# Side-chain edits to a nanobody against an Actinomadura winged helix-turn-helix regulator

This site on a winged helix-turn-helix transcriptional regulator from Actinomadura posed a mixed chemical problem. Its helices and loops set hydrophobic side chains beside charges and exposed backbone, so a binder had to cover nonpolar surface without stranding polar groups.

Target sequence: MITTNRFSSSIWDDVEHAILRAAQRPSTCREIATVAGLTPDTVKTQIDVQARGGLIVQSVDGGVRYQLTVAGWKRLFALADTARPGQQAAA

Starting nanobody: QVQLVESGGGLVQAGGSLRLSCAASGFVFSVWRMEWYRQAPGKEREGLAEVSPSGHGTRYADSVKGRFTISRDNAKNTVYLQMNSLKPEDTAVYYCNVVILTSSDRIEPYWGQGTQVTVSA

Backbone model:
Amino acid sequence: MITTNRFSSSIWDDVEHAILRAAQRPSTCREIATVAGLTPDTVKTQIDVQARGGLIVQSVDGGVRYQLTVAGWKRLFALADTARPGQQAAA
Amino acid sequence: QVQLVESGGGLVQAGGSLRLSCAASGFVFSVWRMEWYRQAPGKEREGLAEVSPSGHGTRYADSVKGRFTISRDNAKNTVYLQMNSLKPEDTAVYYCNVVILTSSDRIEPYWGQGTQVTVSA
Repeated sequence: MITTNRFSSSIWDDVEHAILRAAQRPSTCREIATVAGLTPDTVKTQIDVQARGGLIVQSVDGGVRYQLTVAGWKRLFALADTARPGQQAAA
Repeated sequence: QVQLVESGGGLVQAGGSLRLSCAASGFVFSVWRMEWYRQAPGKEREGLAEVSPSGHGTRYADSVKGRFTISRDNAKNTVYLQMNSLKPEDTAVYYCNVVILTSSDRIEPYWGQGTQVTVSA
């Protein structure tokens, strides 16, 4: 457990942001992992969560590439503009 | 190897200004928020400011709001703390900090060595 103080923040929003940023162009799980500096297992797990949330879809062009939905783009811009925690700048 | 190196500390008169830098290496800098802390002798480390990965979101402790400004330059892998209207109470060792998810899937905090700021009356 990470010891929190008044400035402690969850790293998982940074992970979400990094994955959405990397998927701005259709990308494989491995490409996303390399760009974000994360393991492929972590990326796959987070992509599954984001896909259930409607933020990312798999490309149907026979590949295993992932790309943002409209909702994914909106989430990406909201994450890029907010300070954390306890402050919300974008909606 | 993750490394954070603070610089820019020194002796300054009350009312003066100082700009601290923290050079980062060994991780994908633009992914992670960065924070500044300070610790005066005999006191607990105090969080001062944070900046989002993009540099657009910032947050400050009440004790420094309006006087200190955090910023980052992702092209230079560097985070800054501009300190204005310094008071003797600001005397402390200043640290930058990051918490990342490592390539071994561990959540790890990293701290720099610190830079001393001394504000004389």

All structures and binding outcomes below were predicted computationally, and none was measured. Residues were numbered sequentially along each chain, without an antibody numbering scheme. Each nanobody mutant was built from and compared with the reference, the best design up to that point.

## Gly47Lys and Pro53Val

Framework Gly47 grazed target Arg6 and Phe7, and CDR2 Pro53 grazed target Asp14 and His17. With Gly47Lys and Pro53Val introduced, predicted affinity fell. Val53 rested against target His17 and binder Arg59 reached target Ala83, but Lys47 found no lasting partner. A long, charged side chain may have fitted poorly in place of glycine.

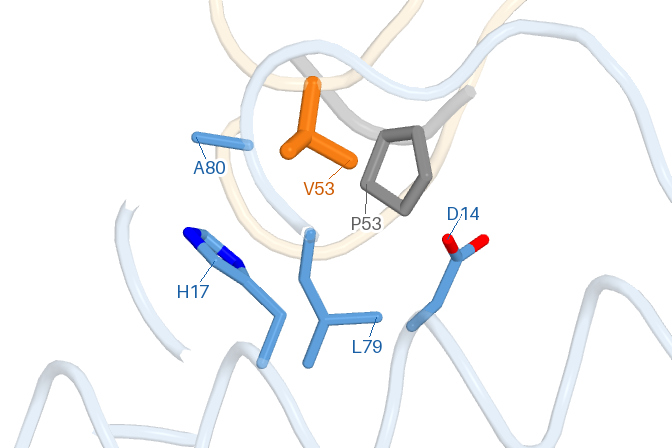
Pro53Val near target Asp14 and His17, with the old side chain gray, the new one orange and target residues blue. These views use one predicted model apiece and draw its polar contacts as dashes; some don't hold up in repeat predictions, and the text doesn't count them.

## Glu46Asp and Val99Leu

Framework Glu46 brushed target Arg6, while CDR3 Val99 lay against target Ile11. Glu46Asp with Val99Leu sharply reduced modelled engagement. No reliable complex emerged, so crowding of target Ile11 by the longer leucine remained a conjecture.

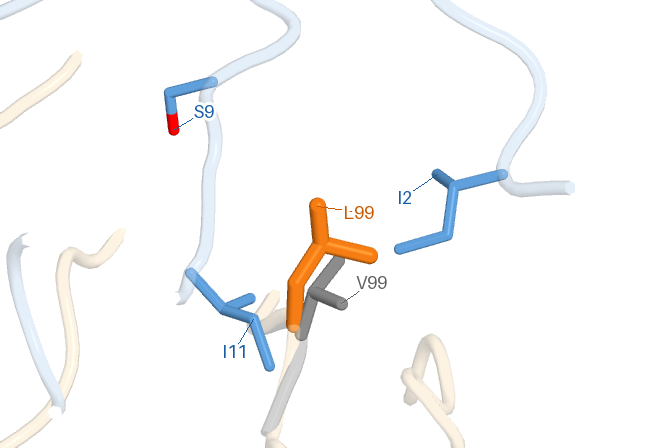
Val99Leu laid onto the reference pose, near target Ser9 and Ile11.

## Pro53Lys and Val99Ile

Pro53 lightly touched target Asp14 and His17, and Val99 met target Ile11. In predicted affinity, the Pro53Lys and Val99Ile mutant came out far behind the reference. It could not be placed with confidence. Either the loss of proline's rigidity or the extra bulk at 99 could have been responsible.

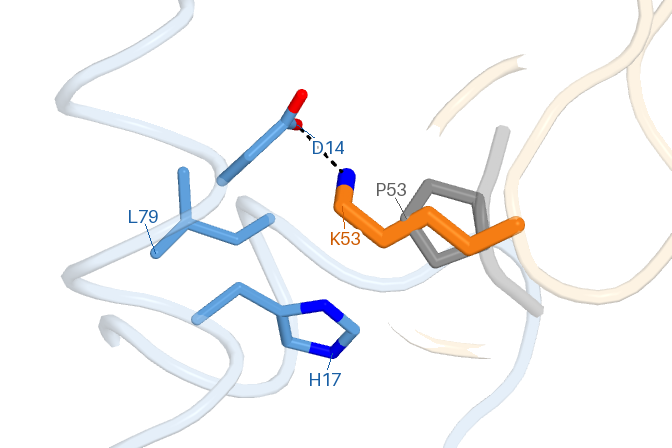
Pro53Lys near target Asp14, His17 and Leu79.

## Leu48Asp and Ser103Arg

Framework Leu48 skimmed target Phe7, and CDR3 Ser103 skimmed target Thr39. With Leu48Asp and Ser103Arg introduced, computed affinity rose, and both edits were carried forward.

Asp48 stayed marginal to target Phe7, Arg103 brushed target Gly37, Leu38 and Thr39, and binder Ala61 lost its contact with target Phe7. These light contacts did not explain the gain.

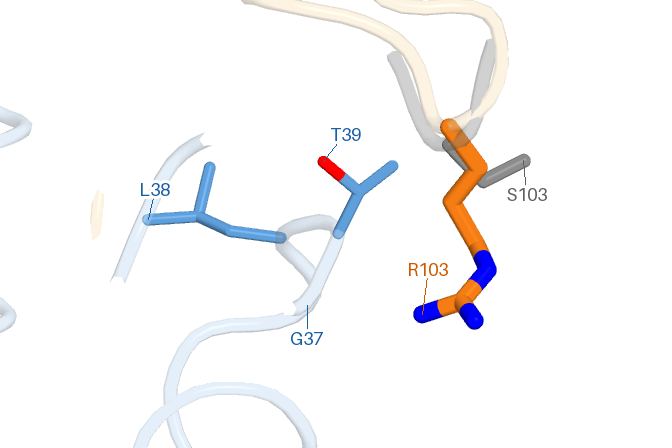
Ser103Arg near target Gly37, Leu38 and Thr39.

## Glu50Ser and Ile107Tyr

CDR2 Glu50 lay against target Phe7 and hydrogen-bonded to target Ser9, while CDR3 Ile107 contacted target Ile11. Glu50Ser with Ile107Tyr greatly weakened predicted engagement, leaving no dependable binding geometry. Serine may have been too short to replace glutamate, or tyrosine too large for the aliphatic contact.

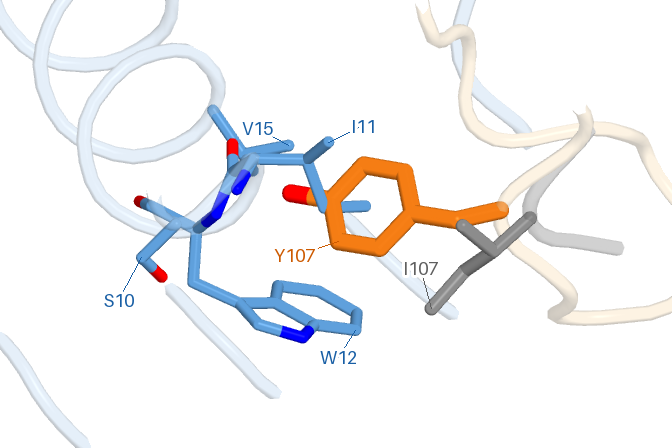
Ile107Tyr laid onto the reference pose, near target Ile11, Trp12 and Val15.

## Pro53Leu and Leu101Trp

Pro53 now rested on target Asp14, and CDR3 Leu101 sat among target Ile11, Trp12 and Leu38. The Pro53Leu and Leu101Trp mutant trailed the reference by a wide margin in computed affinity. Its placement was uncertain, but the indole plausibly overfilled this hydrophobic patch, and removing proline may have loosened CDR2.

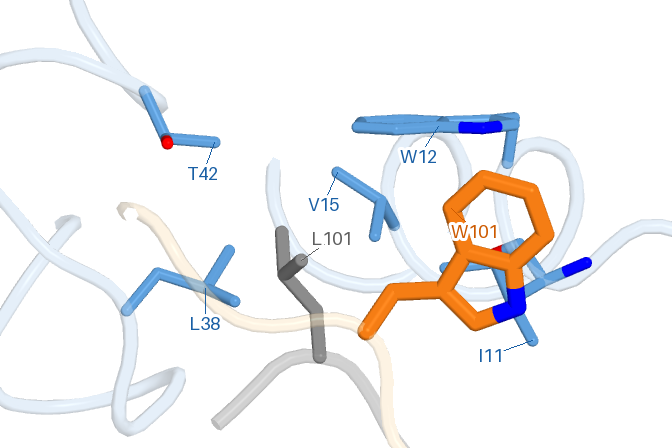
Leu101Trp laid onto the reference pose, near target Ile11, Trp12 and Leu38.

## Ser30Thr and Arg103Trp

CDR1 Ser30 hydrogen-bonded through its backbone to target Arg21, and Arg103 skirted target Gly37, Leu38 and Thr39. With Ser30Thr and Arg103Trp introduced, predicted affinity fell. Thr30 only brushed target Arg21, while Trp103 settled against target Leu38 and Thr39. The added packing perhaps failed to offset the lost hydrogen bond or positive charge.

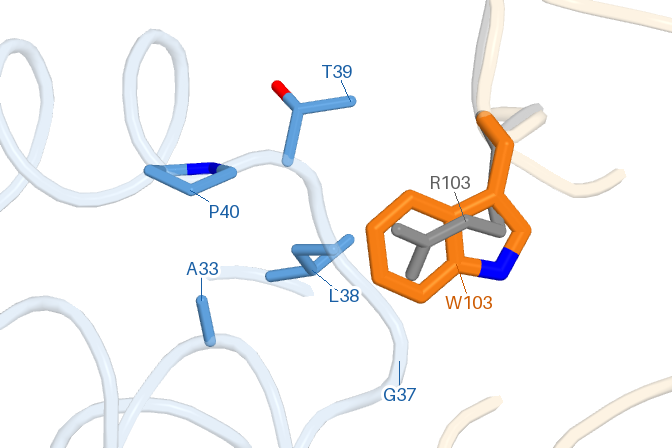
Arg103Trp near target Gly37, Leu38 and Thr39.

## Ala49Tyr and Leu101Met

Framework Ala49 grazed target Phe7, and Leu101 contacted target Ile11, Trp12 and Leu38. Ala49Tyr with Leu101Met severely reduced modelled engagement.

The binder shifted, leaving Tyr49 without a stable partner and Met101 against target Trp12 alone. Binder Val99 gained target Phe7, but binder Val28, Tyr37 and Glu50 lost contacts with target Ala36, Asn5 and Phe7, respectively. Added framework bulk or methionine's different shape could have caused the shift.

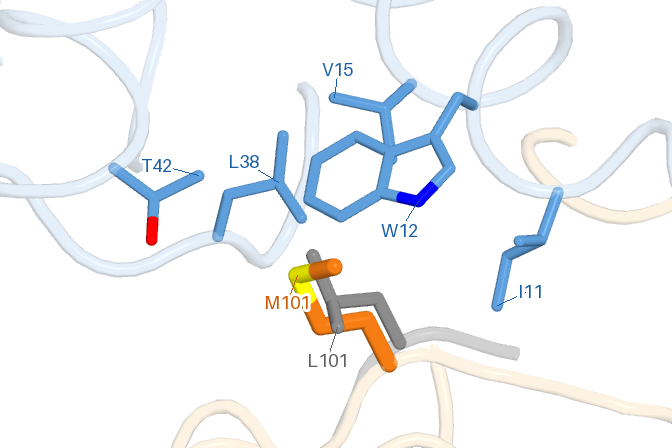
Leu101Met near target Ile11, Trp12 and Leu38.

## Arg103Met and Asp105Gly

In CDR3, Arg103 lay loosely along target Gly37, Leu38 and Thr39, and Asp105 hydrogen-bonded to target Thr39 and Thr42. The Arg103Met and Asp105Gly mutant came out far behind in predicted affinity.

Met103 fitted more closely along the same loop, but Gly105 held no contact, and binder Tyr37 lost its bond to target Asn5. Nonpolar packing probably could not replace a carboxylate that accepted hydrogen bonds from the threonines.

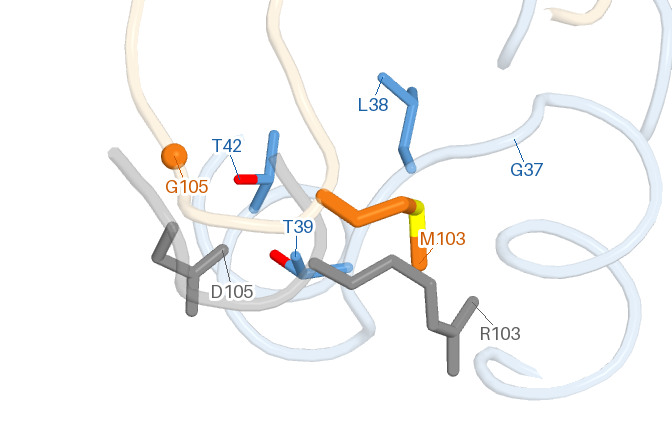
Arg103Met and Asp105Gly near target Gly37, Leu38, Thr39 and Thr42.

## Val31Ala and Leu101Gln

CDR1 Val31 touched target Ala18 and Ala36, while Leu101 covered target Ile11, Trp12 and Leu38. With Val31Ala and Leu101Gln introduced, computed affinity fell steeply. No trustworthy complex was obtained. Shrinking one hydrophobic side chain and making the other polar likely weakened burial in both loops.

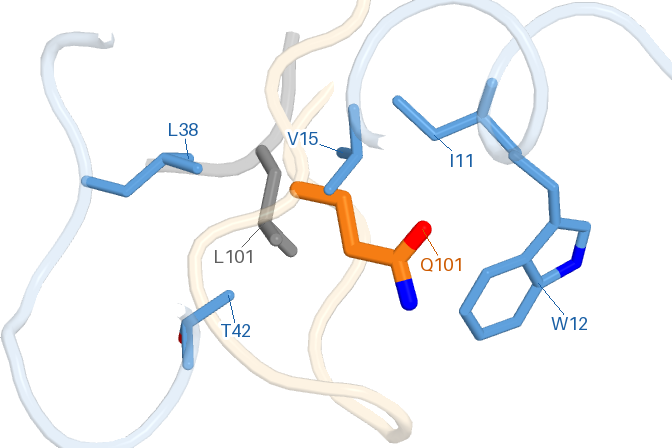
Leu101Gln near target Ile11, Trp12 and Leu38.

## Glu50Gln and Ser52Asn

In CDR2, Glu50 engaged target Phe7 and Ser9, whereas Ser52 scarcely reached target Thr82 and Ala83. Glu50Gln with Ser52Asn improved predicted engagement, and this mutant became the reference.

Asn52 hydrogen-bonded to the backbone of target Leu79 and Ala80, and binder Ser54 closed against that alanine. Gln50 kept target Phe7 but lost the bond to target Ser9. The asparagine amide plausibly suited free carbonyls at the helix end, although the edits were not separated.

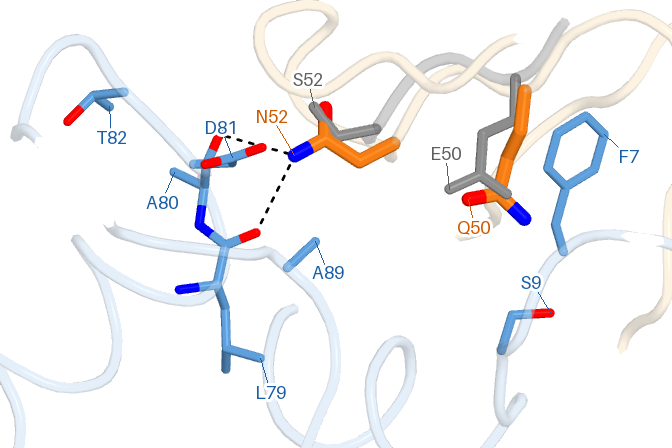
Glu50Gln and Ser52Asn near target Phe7, Ser9, Leu79 and Ala80.

## Asn52Tyr and Val99Leu

Asn52 bonded to the backbone of target Leu79 and Ala80, and Val99 adjoined target Ile11. The Asn52Tyr and Val99Leu mutant fell far short of the reference in modelled affinity.

Tyr52 made no persistent contact, and Leu99 merely grazed target Ser9 and Ile11. Binder Arg33 gained a salt bridge to target Asp13, but binder Pro53, Ser54 and Leu101 each lost packing. The larger side chains may have unsettled both loops.

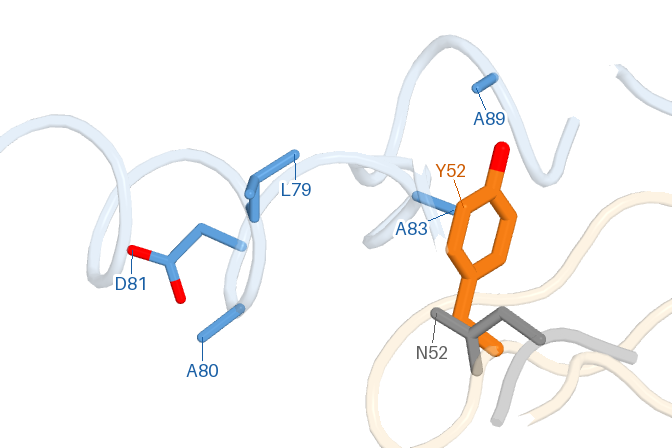
Asn52Tyr near target Leu79, Ala80 and Ala83.

## Asn52Gly and Asp105Tyr

Asn52 held the backbone of target Leu79 and Ala80, and Asp105 bonded to target Thr39 and Thr42. With Asn52Gly and Asp105Tyr introduced, predicted affinity dropped sharply.

Gly52 lost contact, and Tyr105 lay against target Trp12 and Thr42. Binder Leu101 and Arg103 gained packing, while binder Val28, Val31 and Pro53 lost some. Removing hydrogen bonds from both loops probably outweighed the new aromatic contact.

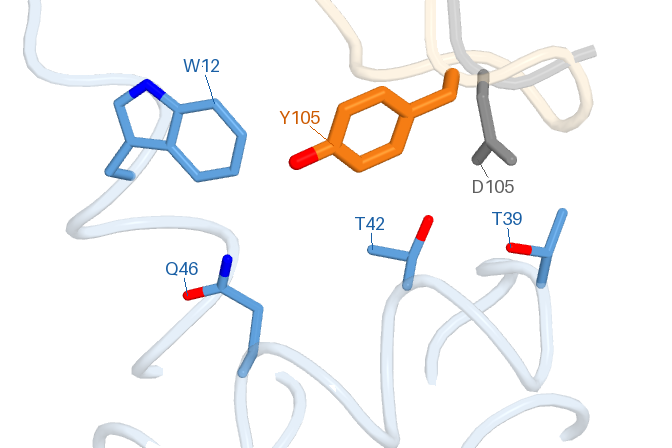
Asp105Tyr near target Trp12, Thr39 and Thr42.

## Glu46Trp and Leu101Phe

Glu46 had no consistent target partner, while Leu101 sat against target Trp12 and Leu38. Glu46Trp with Leu101Phe greatly reduced computed engagement, and the binding mode was unresolved. A rigid ring may have fitted poorly in leucine's place, though the framework tryptophan could also have contributed.

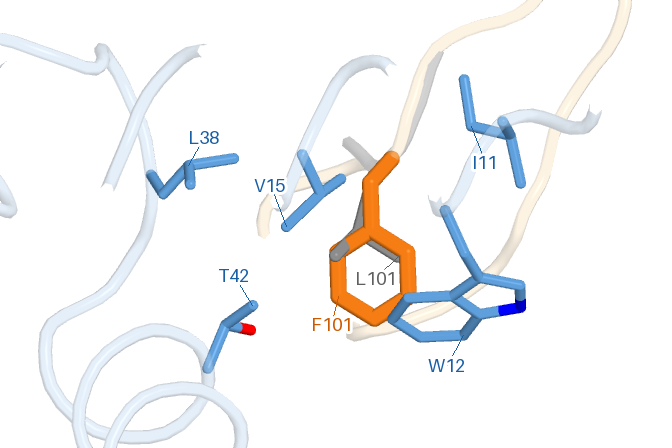
Leu101Phe near target Trp12, Val15 and Leu38.

## Val28Ala and Gly47Leu

CDR1 Val28 rested on target Ala36, and Gly47 brushed target Arg6 and Phe7. The Val28Ala and Gly47Leu mutant came out far behind in predicted affinity.

Ala28 only skimmed target Ala36 and Gly37, and Leu47 found no regular partner. Binder Ser30, Val99 and Leu101 lost contacts with target Arg21, Ile11 and Leu38, respectively. Reduced packing at 28 or added bulk at 47 may have loosened the wider interface.

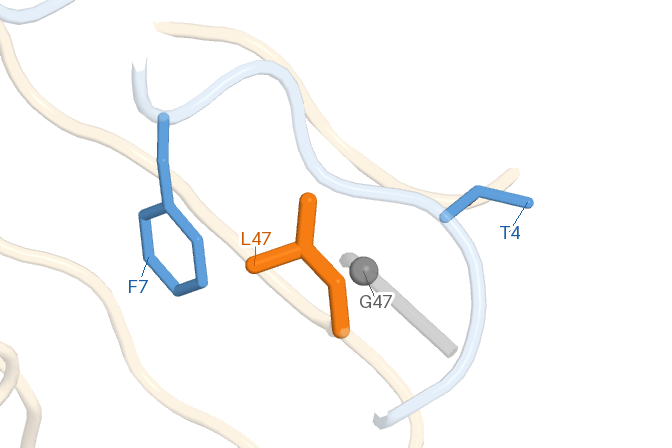
Gly47Leu near target Thr4 and Phe7.

## Val28Ile and Asp48Asn

Val28 contacted target Ala36, and Asp48 lay at the fringe of target Phe7. With Val28Ile and Asp48Asn introduced, computed affinity held about steady, and the reference was retained. Ile28 met target Gly37 instead, while Asn48 remained peripheral. Both positions appeared to tolerate conservative change.

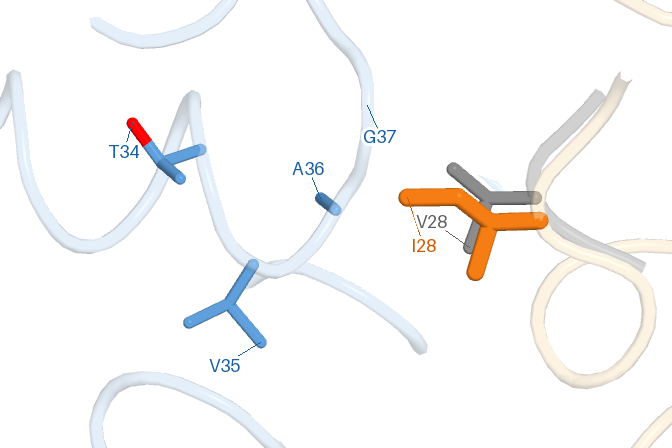
Val28Ile near target Ala36 and Gly37.

## Val31Glu and Ile107Tyr

Val31 lay against target Ala18 and Ala36, and Ile107 against target Ile11. Val31Glu with Ile107Tyr strongly diminished predicted engagement, and no credible arrangement emerged. A carboxylate would probably be costly to bury beside alanines, and tyrosine may again have been too bulky.

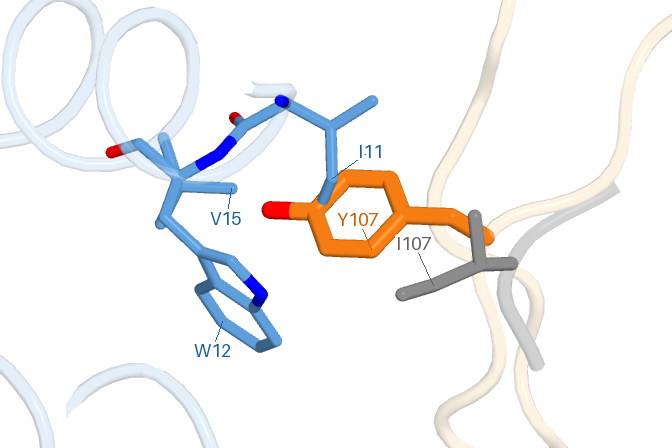
Ile107Tyr laid onto the reference pose, near target Ile11, Trp12 and Val15.

## Ser30Tyr and Val31Ile

The Ser30 backbone bonded to target Arg21, and Val31 spanned target Ala18 and Ala36. The Ser30Tyr and Val31Ile mutant lagged far behind the reference in modelled affinity.

Tyr30 lay along target Arg21 and bonded to the backbone of target Val35, while Ile31 kept only target Ala18. Binder Leu101 exchanged target Leu38 for Ile11, and binder Asn52 and Arg59 gained contacts with target Thr82 and Ala83, respectively. A bulkier CDR1 may have disturbed the fit around target Ala36 and Leu38.

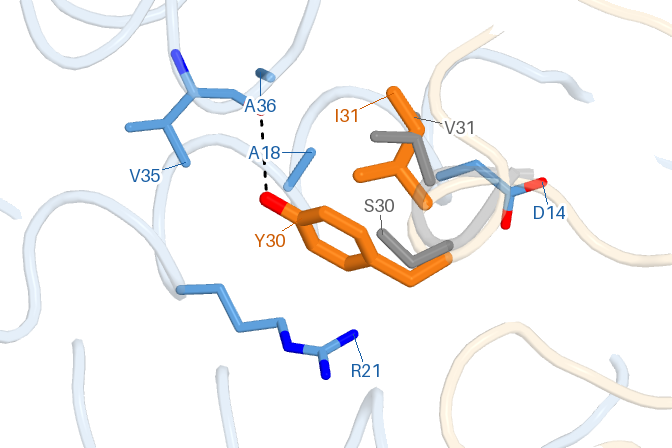
Val31Ile and Ser30Tyr near target Ala18, Arg21, Val35 and Ala36.

## Ser30Thr and Gln50Glu

Ser30 made its backbone bond to target Arg21, and Gln50 rested against target Phe7. Ser30Thr with Gln50Glu improved predicted engagement, and both edits were kept.

Both contacts persisted, and the restored Glu50 formed a salt bridge with target Arg84. Binder Arg33, Tyr37 and Asn52 gained hydrogen bonds to the backbone of target Ala83, Phe7 and Thr82, respectively, although Arg33 lost its packing against target Ser9. Charge pairing was a plausible cause, but a contribution from Thr30 could not be excluded.

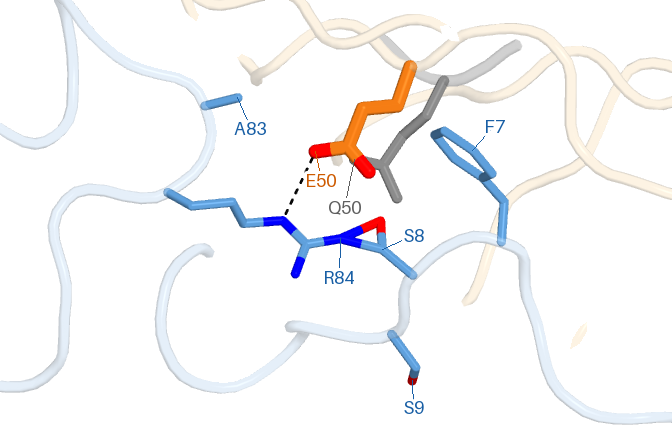
Gln50Glu near target Phe7, Ala83 and Arg84.

## The design carrying Ser30Thr, Leu48Asp, Ser52Asn and Ser103Arg

This last mutant was the best overall. It was predicted to bind far better than the starting nanobody, through a confidently modelled interface.

Final sequence: QVQLVESGGGLVQAGGSLRLSCAASGFVFTVWRMEWYRQAPGKEREGDAEVNPSGHGTRYADSVKGRFTISRDNAKNTVYLQMNSLKPEDTAVYYCNVVILTRSDRIEPYWGQGTQVTVSA

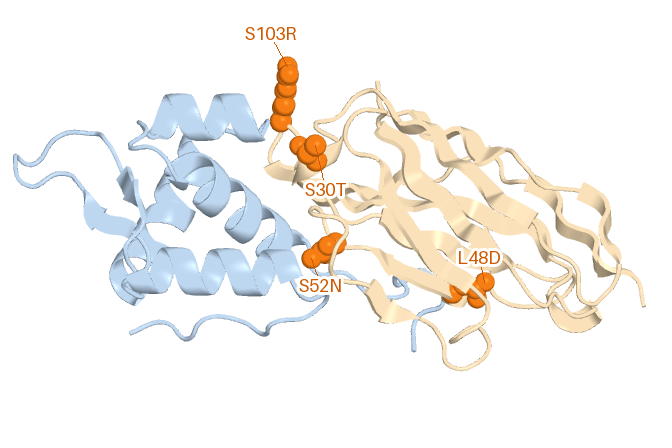
The whole final complex, with the target pale blue, the binder pale orange and side chains that differ from the start as orange spheres.

## What the predictions favored

Because edits came in pairs, preferences at single positions remained inferences. Over the target's nonpolar surface, the predictions favored closely sized aliphatic side chains: binder Val31 against target Ala18 and Ala36, binder Val99 and Ile107 against target Ile11, and binder Leu101 against target Trp12 and Leu38. Valine or isoleucine served at binder position 28. Binder Trp32 and Arg33, never edited, added helix packing and a salt bridge to target Asp14.

Around this core, the predictions favored matched polar groups. Binder Asn52 offered an amide to the backbone of target Leu79, Ala80 and Thr82, and binder Asp105 a carboxylate to target Thr39 and Thr42. Binder Glu50 met target Phe7 and Arg84, while a small residue at binder position 30 could present its backbone to target Arg21. Arginine was retained at binder position 103, though its contacts did not show why.

The changes to avoid were those that accompanied weaker predicted binding: replacing binder Gly47, Pro53, Val31 or Leu101, enlarging binder Val99 or Ile107, and giving up the hydrogen bonds of binder Asn52 or Asp105, even in exchange for new packing.